# Changing a nanobody against a DUF4399 domain

A lysine on a loop of the target, a DUF4399 domain-containing protein from Nitrospinota, offers a positive charge beside a stretch of proline and isoleucine. The binder facing it is a nanobody. All structures and binding effects here are computed, not measured, and may be mistaken.

Target: MEPKVTITEPANKAKIFSPVKVCMEVGGITVEPAKKGVNPGKGHHHILFSSLPVDLSQPIGKAEIHMGGGSACQTFELDPSRHVIIALFADGKHIPIKPIVTDRVMITVK

Starting nanobody: EVQLVESGGGVVQPGGSLRLSCVASRIIVSLNVMAWYRQTPGNQRDWLATIWGGSYTDYADSVKGRFTVSRDNAKNTVYLQMNSLRPEDTALYYCRDLFDDYWGQGTLVTVSS

The predicted pose of the binder on its target:
């Protein structure tokens, strides 16, 4: 089964109020805490609110949202605006797995 | 409806080169994560190369240094330049839009002496 991440909440093109709950599901890979290290087929979620990192060979920066404890959901306070939400799956060193496992939704916060 | 149309496949001798094209409609390739895969009979599709953002690229180890992914935004087209081809590169080659999960029909590459 090909590794996959899906943003299950919010729905793409949703028009919603803050706070915004962001949830993800995976297929073909397993979520585990970052502290368990680098294990094939395992990792944790990152959430980005703009675009993919420019260099996927390096750890994702601290300004991005690291769900390093292995959680599948997190809630955010977002300003009224259009937002791009990107899910990105990474190993225990916060390096995106290869090939890239990512998903994107676009929302409007009222 | 999104369409991805691959072309440029053919028969080539070992050591030869081919350039594959993937013309996209109803998506903008520069705003998406575009990738190349290949498939041999009875096997899953194997990831080869990805291009995103301003021209950031990544490659599977099996093709790194031999294959180059690129795009021409004015033509809304993604390319795969394949050099130093080997018989094991024989496969059906697919273009994919990762965010929208669309695939092309594939283009056949045969490398044989």
């Amino acid at each position: 089964m090909e590794p996959k991440v899906t943003i299950t909440e919010p729905a793409n093109k949703a028009k919603i109020f803050s706070p915004v709950k962001v949830c993800m599901e995976v297929g073909g890979i397993t979520v585990e805490p970052a502290k368990k290290g680098v294990n094939p087929g395992k990792g944790h979620h990152h959430i980005l609110f703009s675009s993919l990192p420019v260099d996927l060979s390096q750890p994702i920066g601290k300004a991005e949202i690291h769900m390093g404890g292995g959680s599948a959901c997190q809630t955010f306070e977002l300003d009224p605006s259009r937002h791009v939400i990107i899910a990105l799956f990474a190993d225990g060193k916060h390096i995106p797995i290869k090939p890239i496992v990512t998903d994107r939704v676009m929302i409007t916060v009222k | 409806e999104v369409q991805l149309v691959e072309s440029g496949g053919g028969v080539v001798q070992p050591g030869g080169s081919l350039r594959l094209s993937c013309v996209a409609s109803r998506i903008i390739v520069s705003l998406n994560v575009m990738a190349w895969y290949r498939q041999t009979p009875g096997n899953q599709r194997d990831w080869l190369a990805t291009i995103w953002g301003g021209s950031y690229t990544d490659y599977a180890d099996s093709v790194k240094g031999r294959f180059t992914v690129s795009r021409d935004n004015a033509k809304n087209t993604v390319y795969l330049q394949m050099n130093s081809l080997r018989p094991e590169d024989t496969a059906l080659y697919y273009c994919r839009d990762l965010f929208d999960d669309y695939w092309g029909q594939g283009t056949l590459v045969t490398v044989s002496s």

Numbering runs sequentially along each chain, not by an antibody scheme. The lysine is the target's K98, and the site also takes in the N-terminus, the L52–S57 loop and the T102–R104 strand. Every change is in the nanobody. Each mutant is compared with the template, the best design so far.

## F99Q

F99, in CDR3, lies against the target's T102, D103 and R104. Can glutamine take its place?

Prediction: Binding is much weaker. The mutant cannot be placed reliably on the target. A flexible amide is probably a poor substitute for a flat ring resting on the strand.

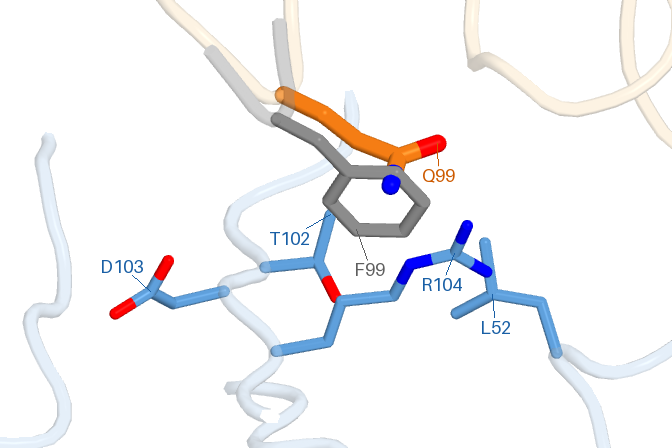
F99Q by the target's L52, T102, D103 and R104, with the old side chain gray, the new one orange and target residues blue. These views use one predicted model apiece and draw its polar contacts as dashes; the discussion ignores those that don't recur across predictions.

## L31T and D100F

In CDR1, the backbone of L31 hydrogen-bonds to the target's R104, which D100 of CDR3 only grazes. What do threonine and phenylalanine do here?

Prediction: The mutant is inferior by the score. T31 keeps the backbone bond, while F100 finds no lasting partner. Losing an acid near an arginine may matter, but this pair cannot separate the two changes.

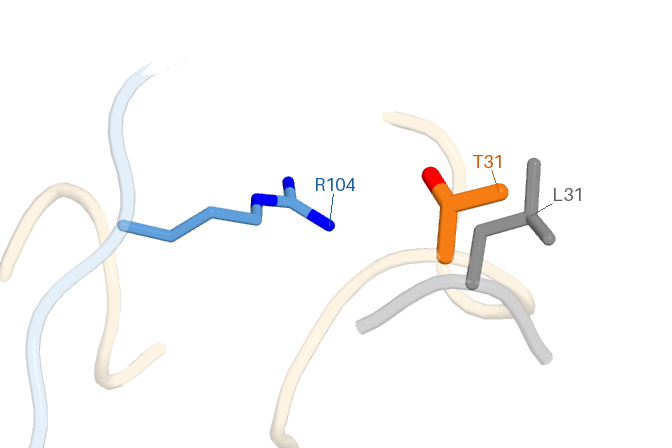
L31T with the target's R104.

## N32E and D58N

N32 of CDR1 brushes the target's R104, and D58 of CDR2 rests against the target's K98 in a salt bridge. What if one gains a negative charge and the other loses it?

Prediction: This mutant is expected to be a much weaker binder, with an uncertain pose. Neutral asparagine cannot form the salt bridge, though either change could be responsible.

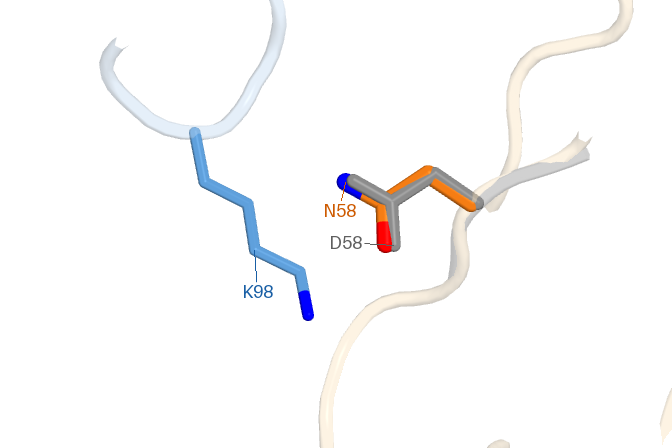
D58N by the target's K98, with the mutant laid onto the template's pose.

## N32Y and V33I

N32 lightly touches the target's R104, and V33 just reaches the target's L52 and I100. How do larger side chains fare?

Prediction: The pair is strongly deleterious. No dependable binding mode emerges, perhaps because the added bulk crowds CDR1.

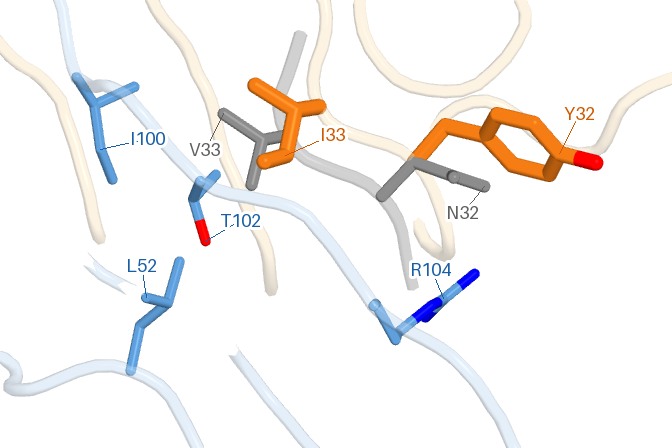
V33I and N32Y near the target's L52, I100, T102 and R104.

## Y56F and L98W

Y56 of CDR2 leans on the target's V54, while L98 of CDR3 skims the target's I100. What follows from removing a hydroxyl at one and adding an indole at the other?

Prediction: Binding is far weaker, and the pose is unresolved. Tryptophan is the bigger steric change and may not fit, but it is not tested alone.

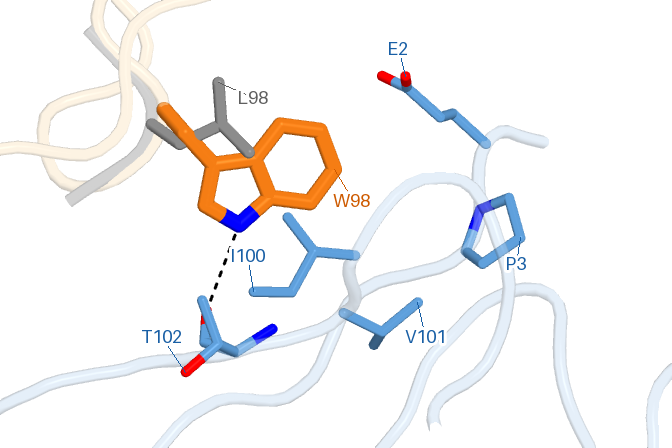
L98W among the target's E2, P3, I100, V101 and T102.

## D58Q and F99I

D58 pairs with the target's K98, and F99 covers the target's T102–R104. Can glutamine and isoleucine do these jobs?

Prediction: The mutant is far inferior by the score, and its placement is unreliable. It gives up a charge pair and an aromatic ring together, and both losses may contribute.

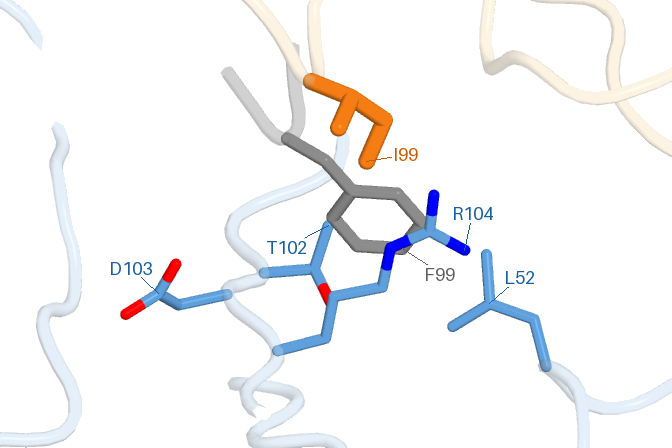
F99I by the target's L52, T102, D103 and R104.

## F99D

The F99 ring sits on the target's T102, D103 and R104. How does aspartate fare beside that arginine?

Prediction: The change is highly deleterious, leaving no trustworthy pose. Any attraction to R104 apparently fails to replace the ring's packing, and the target's D103 could repel the new acid.

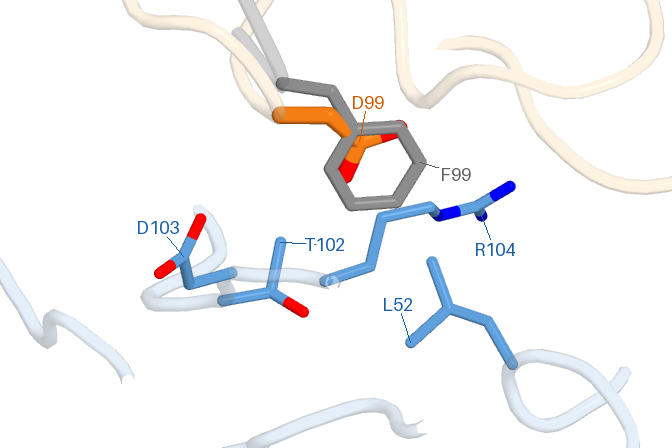
F99D by the target's L52, T102, D103 and R104.

## Y56T and F99L

Y56 contacts the target's V54, and F99 the target's T102–R104 strand. What happens with smaller, non-aromatic residues at both?

Prediction: A much weaker binder is expected, with no settled orientation. Leucine is hydrophobic but lacks a flat face, which may matter, although Y56T clouds the comparison.

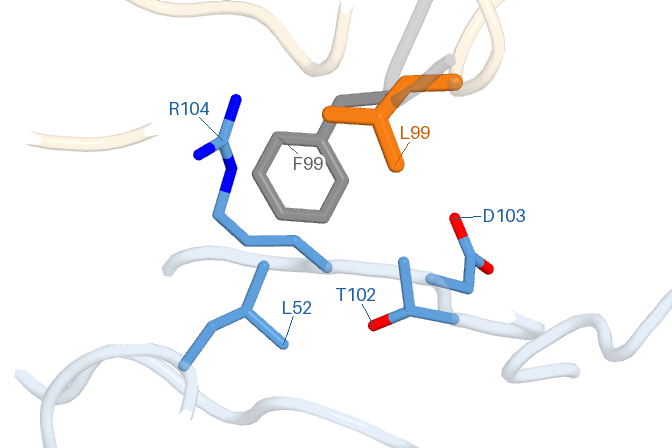
F99L by the target's L52, T102, D103 and R104.

## N32Q and V33F

N32 is at the fringe of the target's R104, and V33 at the fringe of the target's L52 and I100. What do a longer amide and a ring bring?

Prediction: Binding is much weaker, and the complex is poorly defined. As with N32Y and V33I, light contact may not mean spare room.

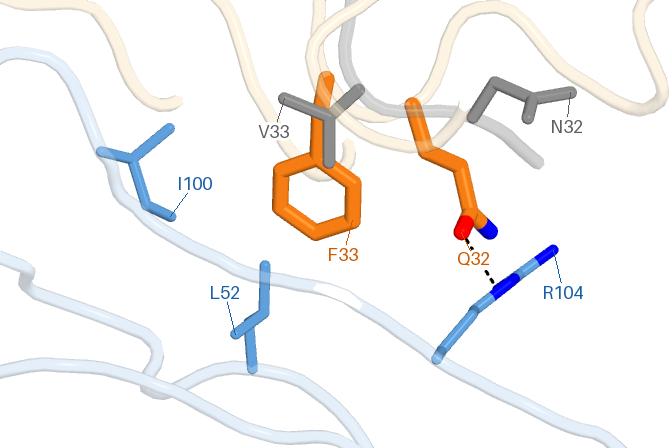
V33F and N32Q near the target's L52, I100 and R104.

## F99A

F99 spans the target's T102–R104. What if only the methyl group of alanine remains?

Prediction: The change is severely deleterious, and the pose becomes doubtful. Alanine adds neither bulk nor charge, so the missing ring is the likely cause.

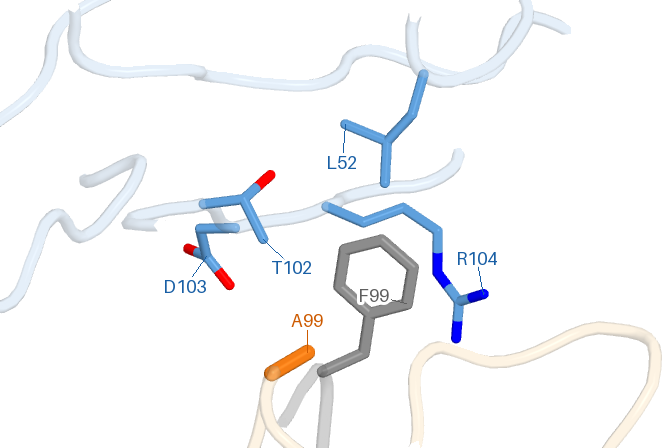
F99A by the target's L52, T102, D103 and R104, with the mutant laid onto the template's pose.

## N32K and Y59F

N32 grazes the target's R104, and Y59 of CDR2 hydrogen-bonds to the target's K98 through its backbone. How are lysine and phenylalanine received?

Prediction: Binding is weaker, with no reliable placement. Phenylalanine retains the backbone groups, so repulsion between K32 and the target's R104 is a plausible explanation, though not an isolated one.

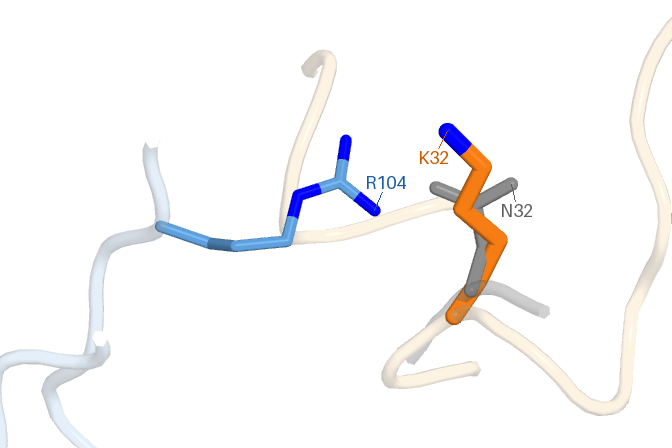
N32K with the target's R104.

## D58L

D58 both rests on the target's K98 and pairs with its charge. Is leucine, which offers only packing, enough?

Prediction: The mutant is expected to be a weaker binder, and its pose is uncertain. This single change suggests that the acid matters beyond the surface it supplies.

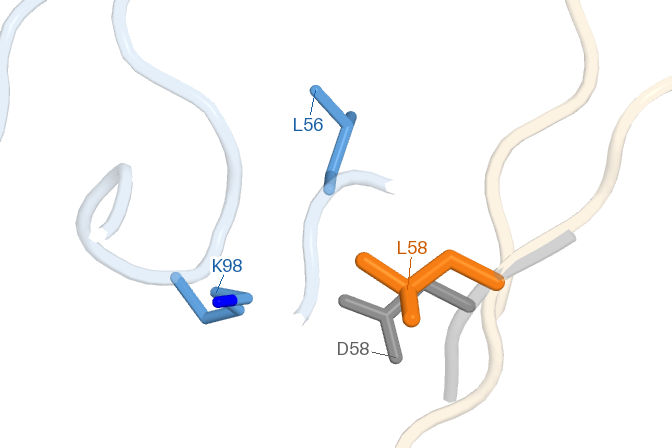
D58L near the target's L56 and K98.

## Y56W

Y56 lies against the target's V54. What does a larger ring do?

Prediction: The change is about neutral. W56 holds no consistent contact with the target, so the tyrosine's packing may be dispensable.

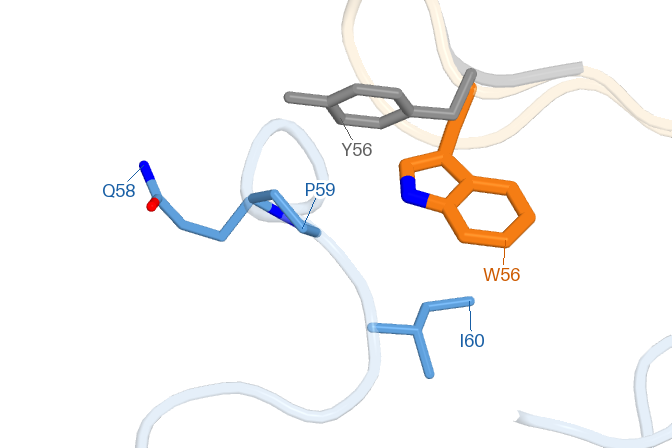
Y56W near the target's Q58, P59 and I60, with the old binder laid onto the new pose.

## T50V and Y56M

T50 of CDR2 just reaches the target's I100, and Y56 meets the target's V54. How do two nonpolar replacements fare?

Prediction: Binding is essentially unchanged. M56 still lies on V54, and V50 has no stable contact. Elsewhere, N32 gains a hydrogen bond to the target's R104 and F99 reaches the target's L52, without net benefit. Position 56 seems not to require a ring.

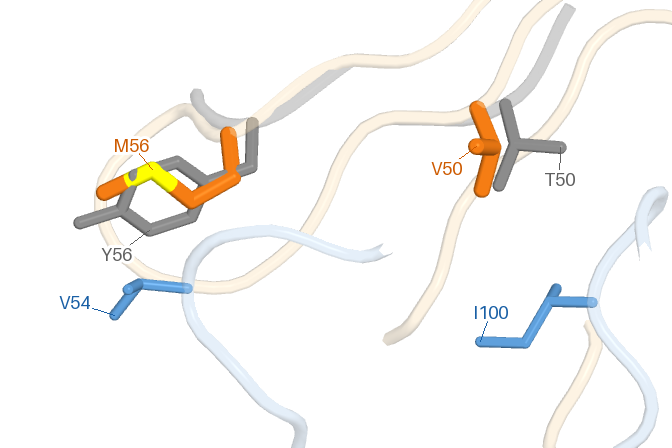
Y56M and T50V with the target's V54 and I100.

## T50N and L98W

T50 and L98 each make glancing contact with the target's I100. What happens when asparagine and tryptophan flank it?

Prediction: The mutant is far inferior by the score, with no credible pose. Both mutants containing L98W fare badly, which hints at crowding without proving it.

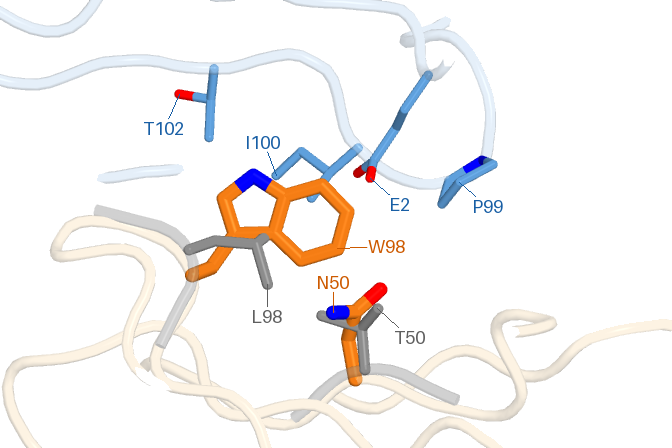
L98W and T50N near the target's E2, P99, I100 and T102.

## F99P

F99 presses against the target's T102–R104. Can the ring of proline stand in?

Prediction: Binding is far weaker, and the mutant cannot be positioned with confidence. Proline may distort CDR3, but the loss of the aromatic face, shared by every replacement here, is the simpler explanation.

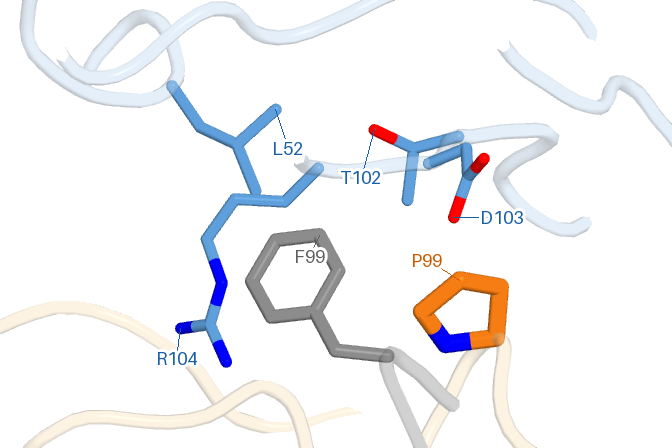
F99P by the target's L52, T102, D103 and R104, with the mutant laid onto the template's pose.

## L31T

L31 bonds to the target's R104 through its backbone. What does threonine do without an accompanying change?

Prediction: This mutant is expected to be a much stronger binder, and it becomes the template. The backbone bond persists and no new contact appears, so contacts do not explain the gain. A small polar side chain may suit the loop better. The earlier loss with L31T and D100F now points to D100F.

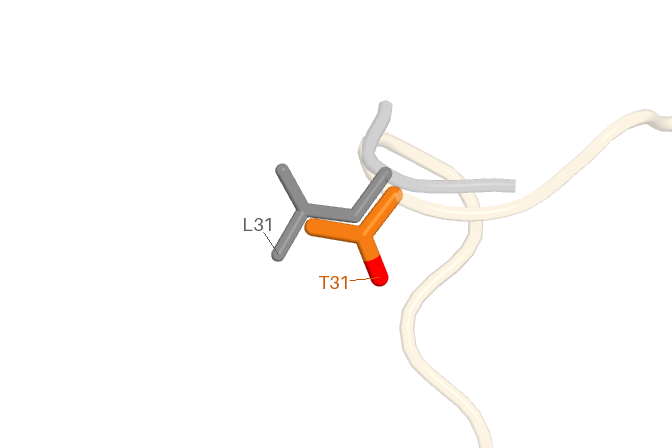
L31T, with no target residue close enough to be drawn.

## W52L and D100F

The binder's W52, in CDR2, rests on the target's L52 and L56 and hydrogen-bonds to the backbone of the target's P53. D100 has no persistent contact in the new template. What do leucine and phenylalanine do?

Prediction: The pair is strongly deleterious, and the pose is unclear. Leucine cannot make the indole's hydrogen bond, but D100F is already suspect, so W52L need not be the cause.

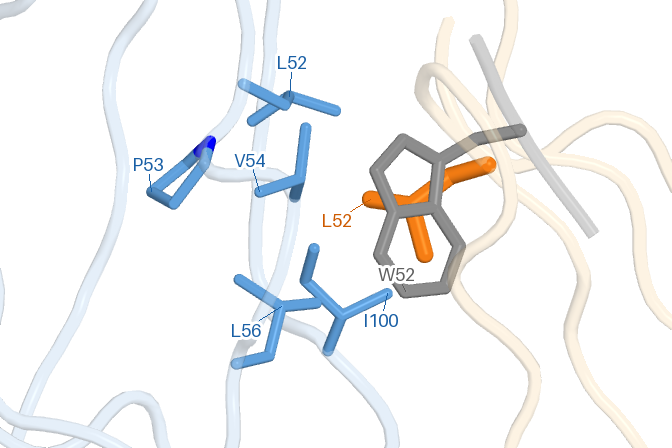
W52L by the target's L52, P53, V54, L56 and I100.

## W52L and S55G

W52 again gives up its indole, which touches the target's L52, P53 and L56. Nearby S55 has no regular target contact. How does leucine fare alongside glycine?

Prediction: Binding is stronger, and this mutant becomes the template. The binder's L52 keeps contact with the target's L56, while G55 makes no steady contact. Y56 now also reaches the target's D55 and L56, and N32 hydrogen-bonds to the target's R104. A smaller side chain and a flexible glycine may let CDR2 settle differently, but neither change can be credited alone.

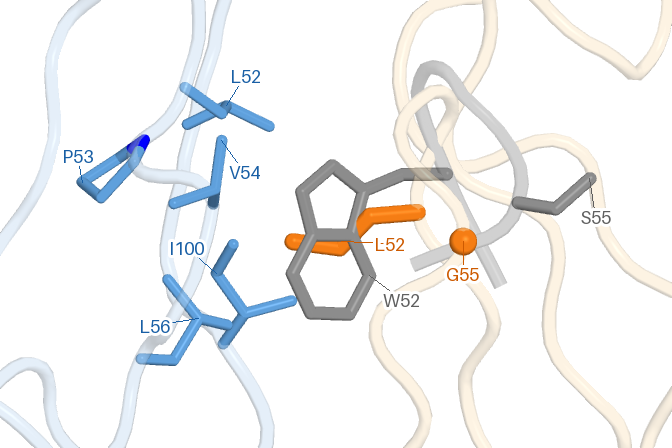
W52L and S55G by the target's L52, P53, V54, L56 and I100.

## What this target wants from a binder

The best design carries L31T, W52L and S55G. Its predicted binding is much stronger than that of the start, and its interface is modelled with confidence.

Final nanobody: EVQLVESGGGVVQPGGSLRLSCVASRIIVSTNVMAWYRQTPGNQRDWLATILGGGYTDYADSVKGRFTVSRDNAKNTVYLQMNSLRPEDTALYYCRDLFDDYWGQGTLVTVSS

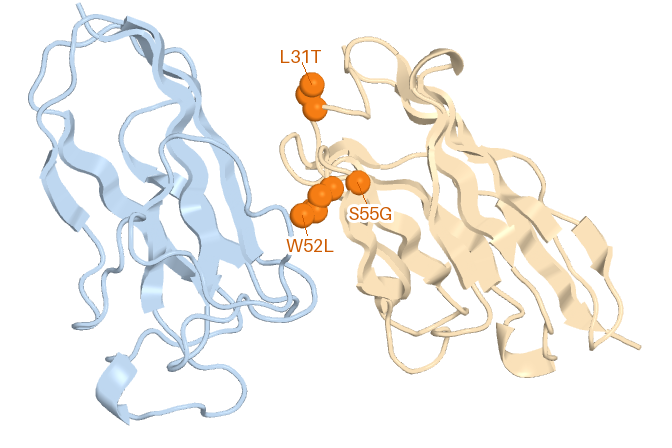
The whole final complex, with the target pale blue, the binder pale orange and side chains that differ from the start as orange spheres.

The predictions favor phenylalanine at binder position 99, lying across the target's L52 and T102–R104. Every mutant that replaces it fares far worse, although no other aromatic residue is tried. They also favor an acid at 58 for the target's K98. That lysine additionally pairs with the binder's D61, bonds to the backbone of Y59 and rests against W47, despite the like charge of the binder's K64 nearby. The binder's Y37 and R96 hold the target's E2 by a hydrogen bond and a salt bridge, and neither is varied.

Near the target's R104, the predictions favor threonine at 31, the largest gain, with the native N32 beside it. Against the target's V54–L56, they favor leucine at 52 together with glycine at 55, while 56 accommodates tyrosine, tryptophan or, alongside T50V, methionine.

They argue against removing the ring at 99 or the charge at 58, and against D100F. More tentatively, since these changes come only in pairs, they disfavor larger side chains at binder positions 32, 33 and 98.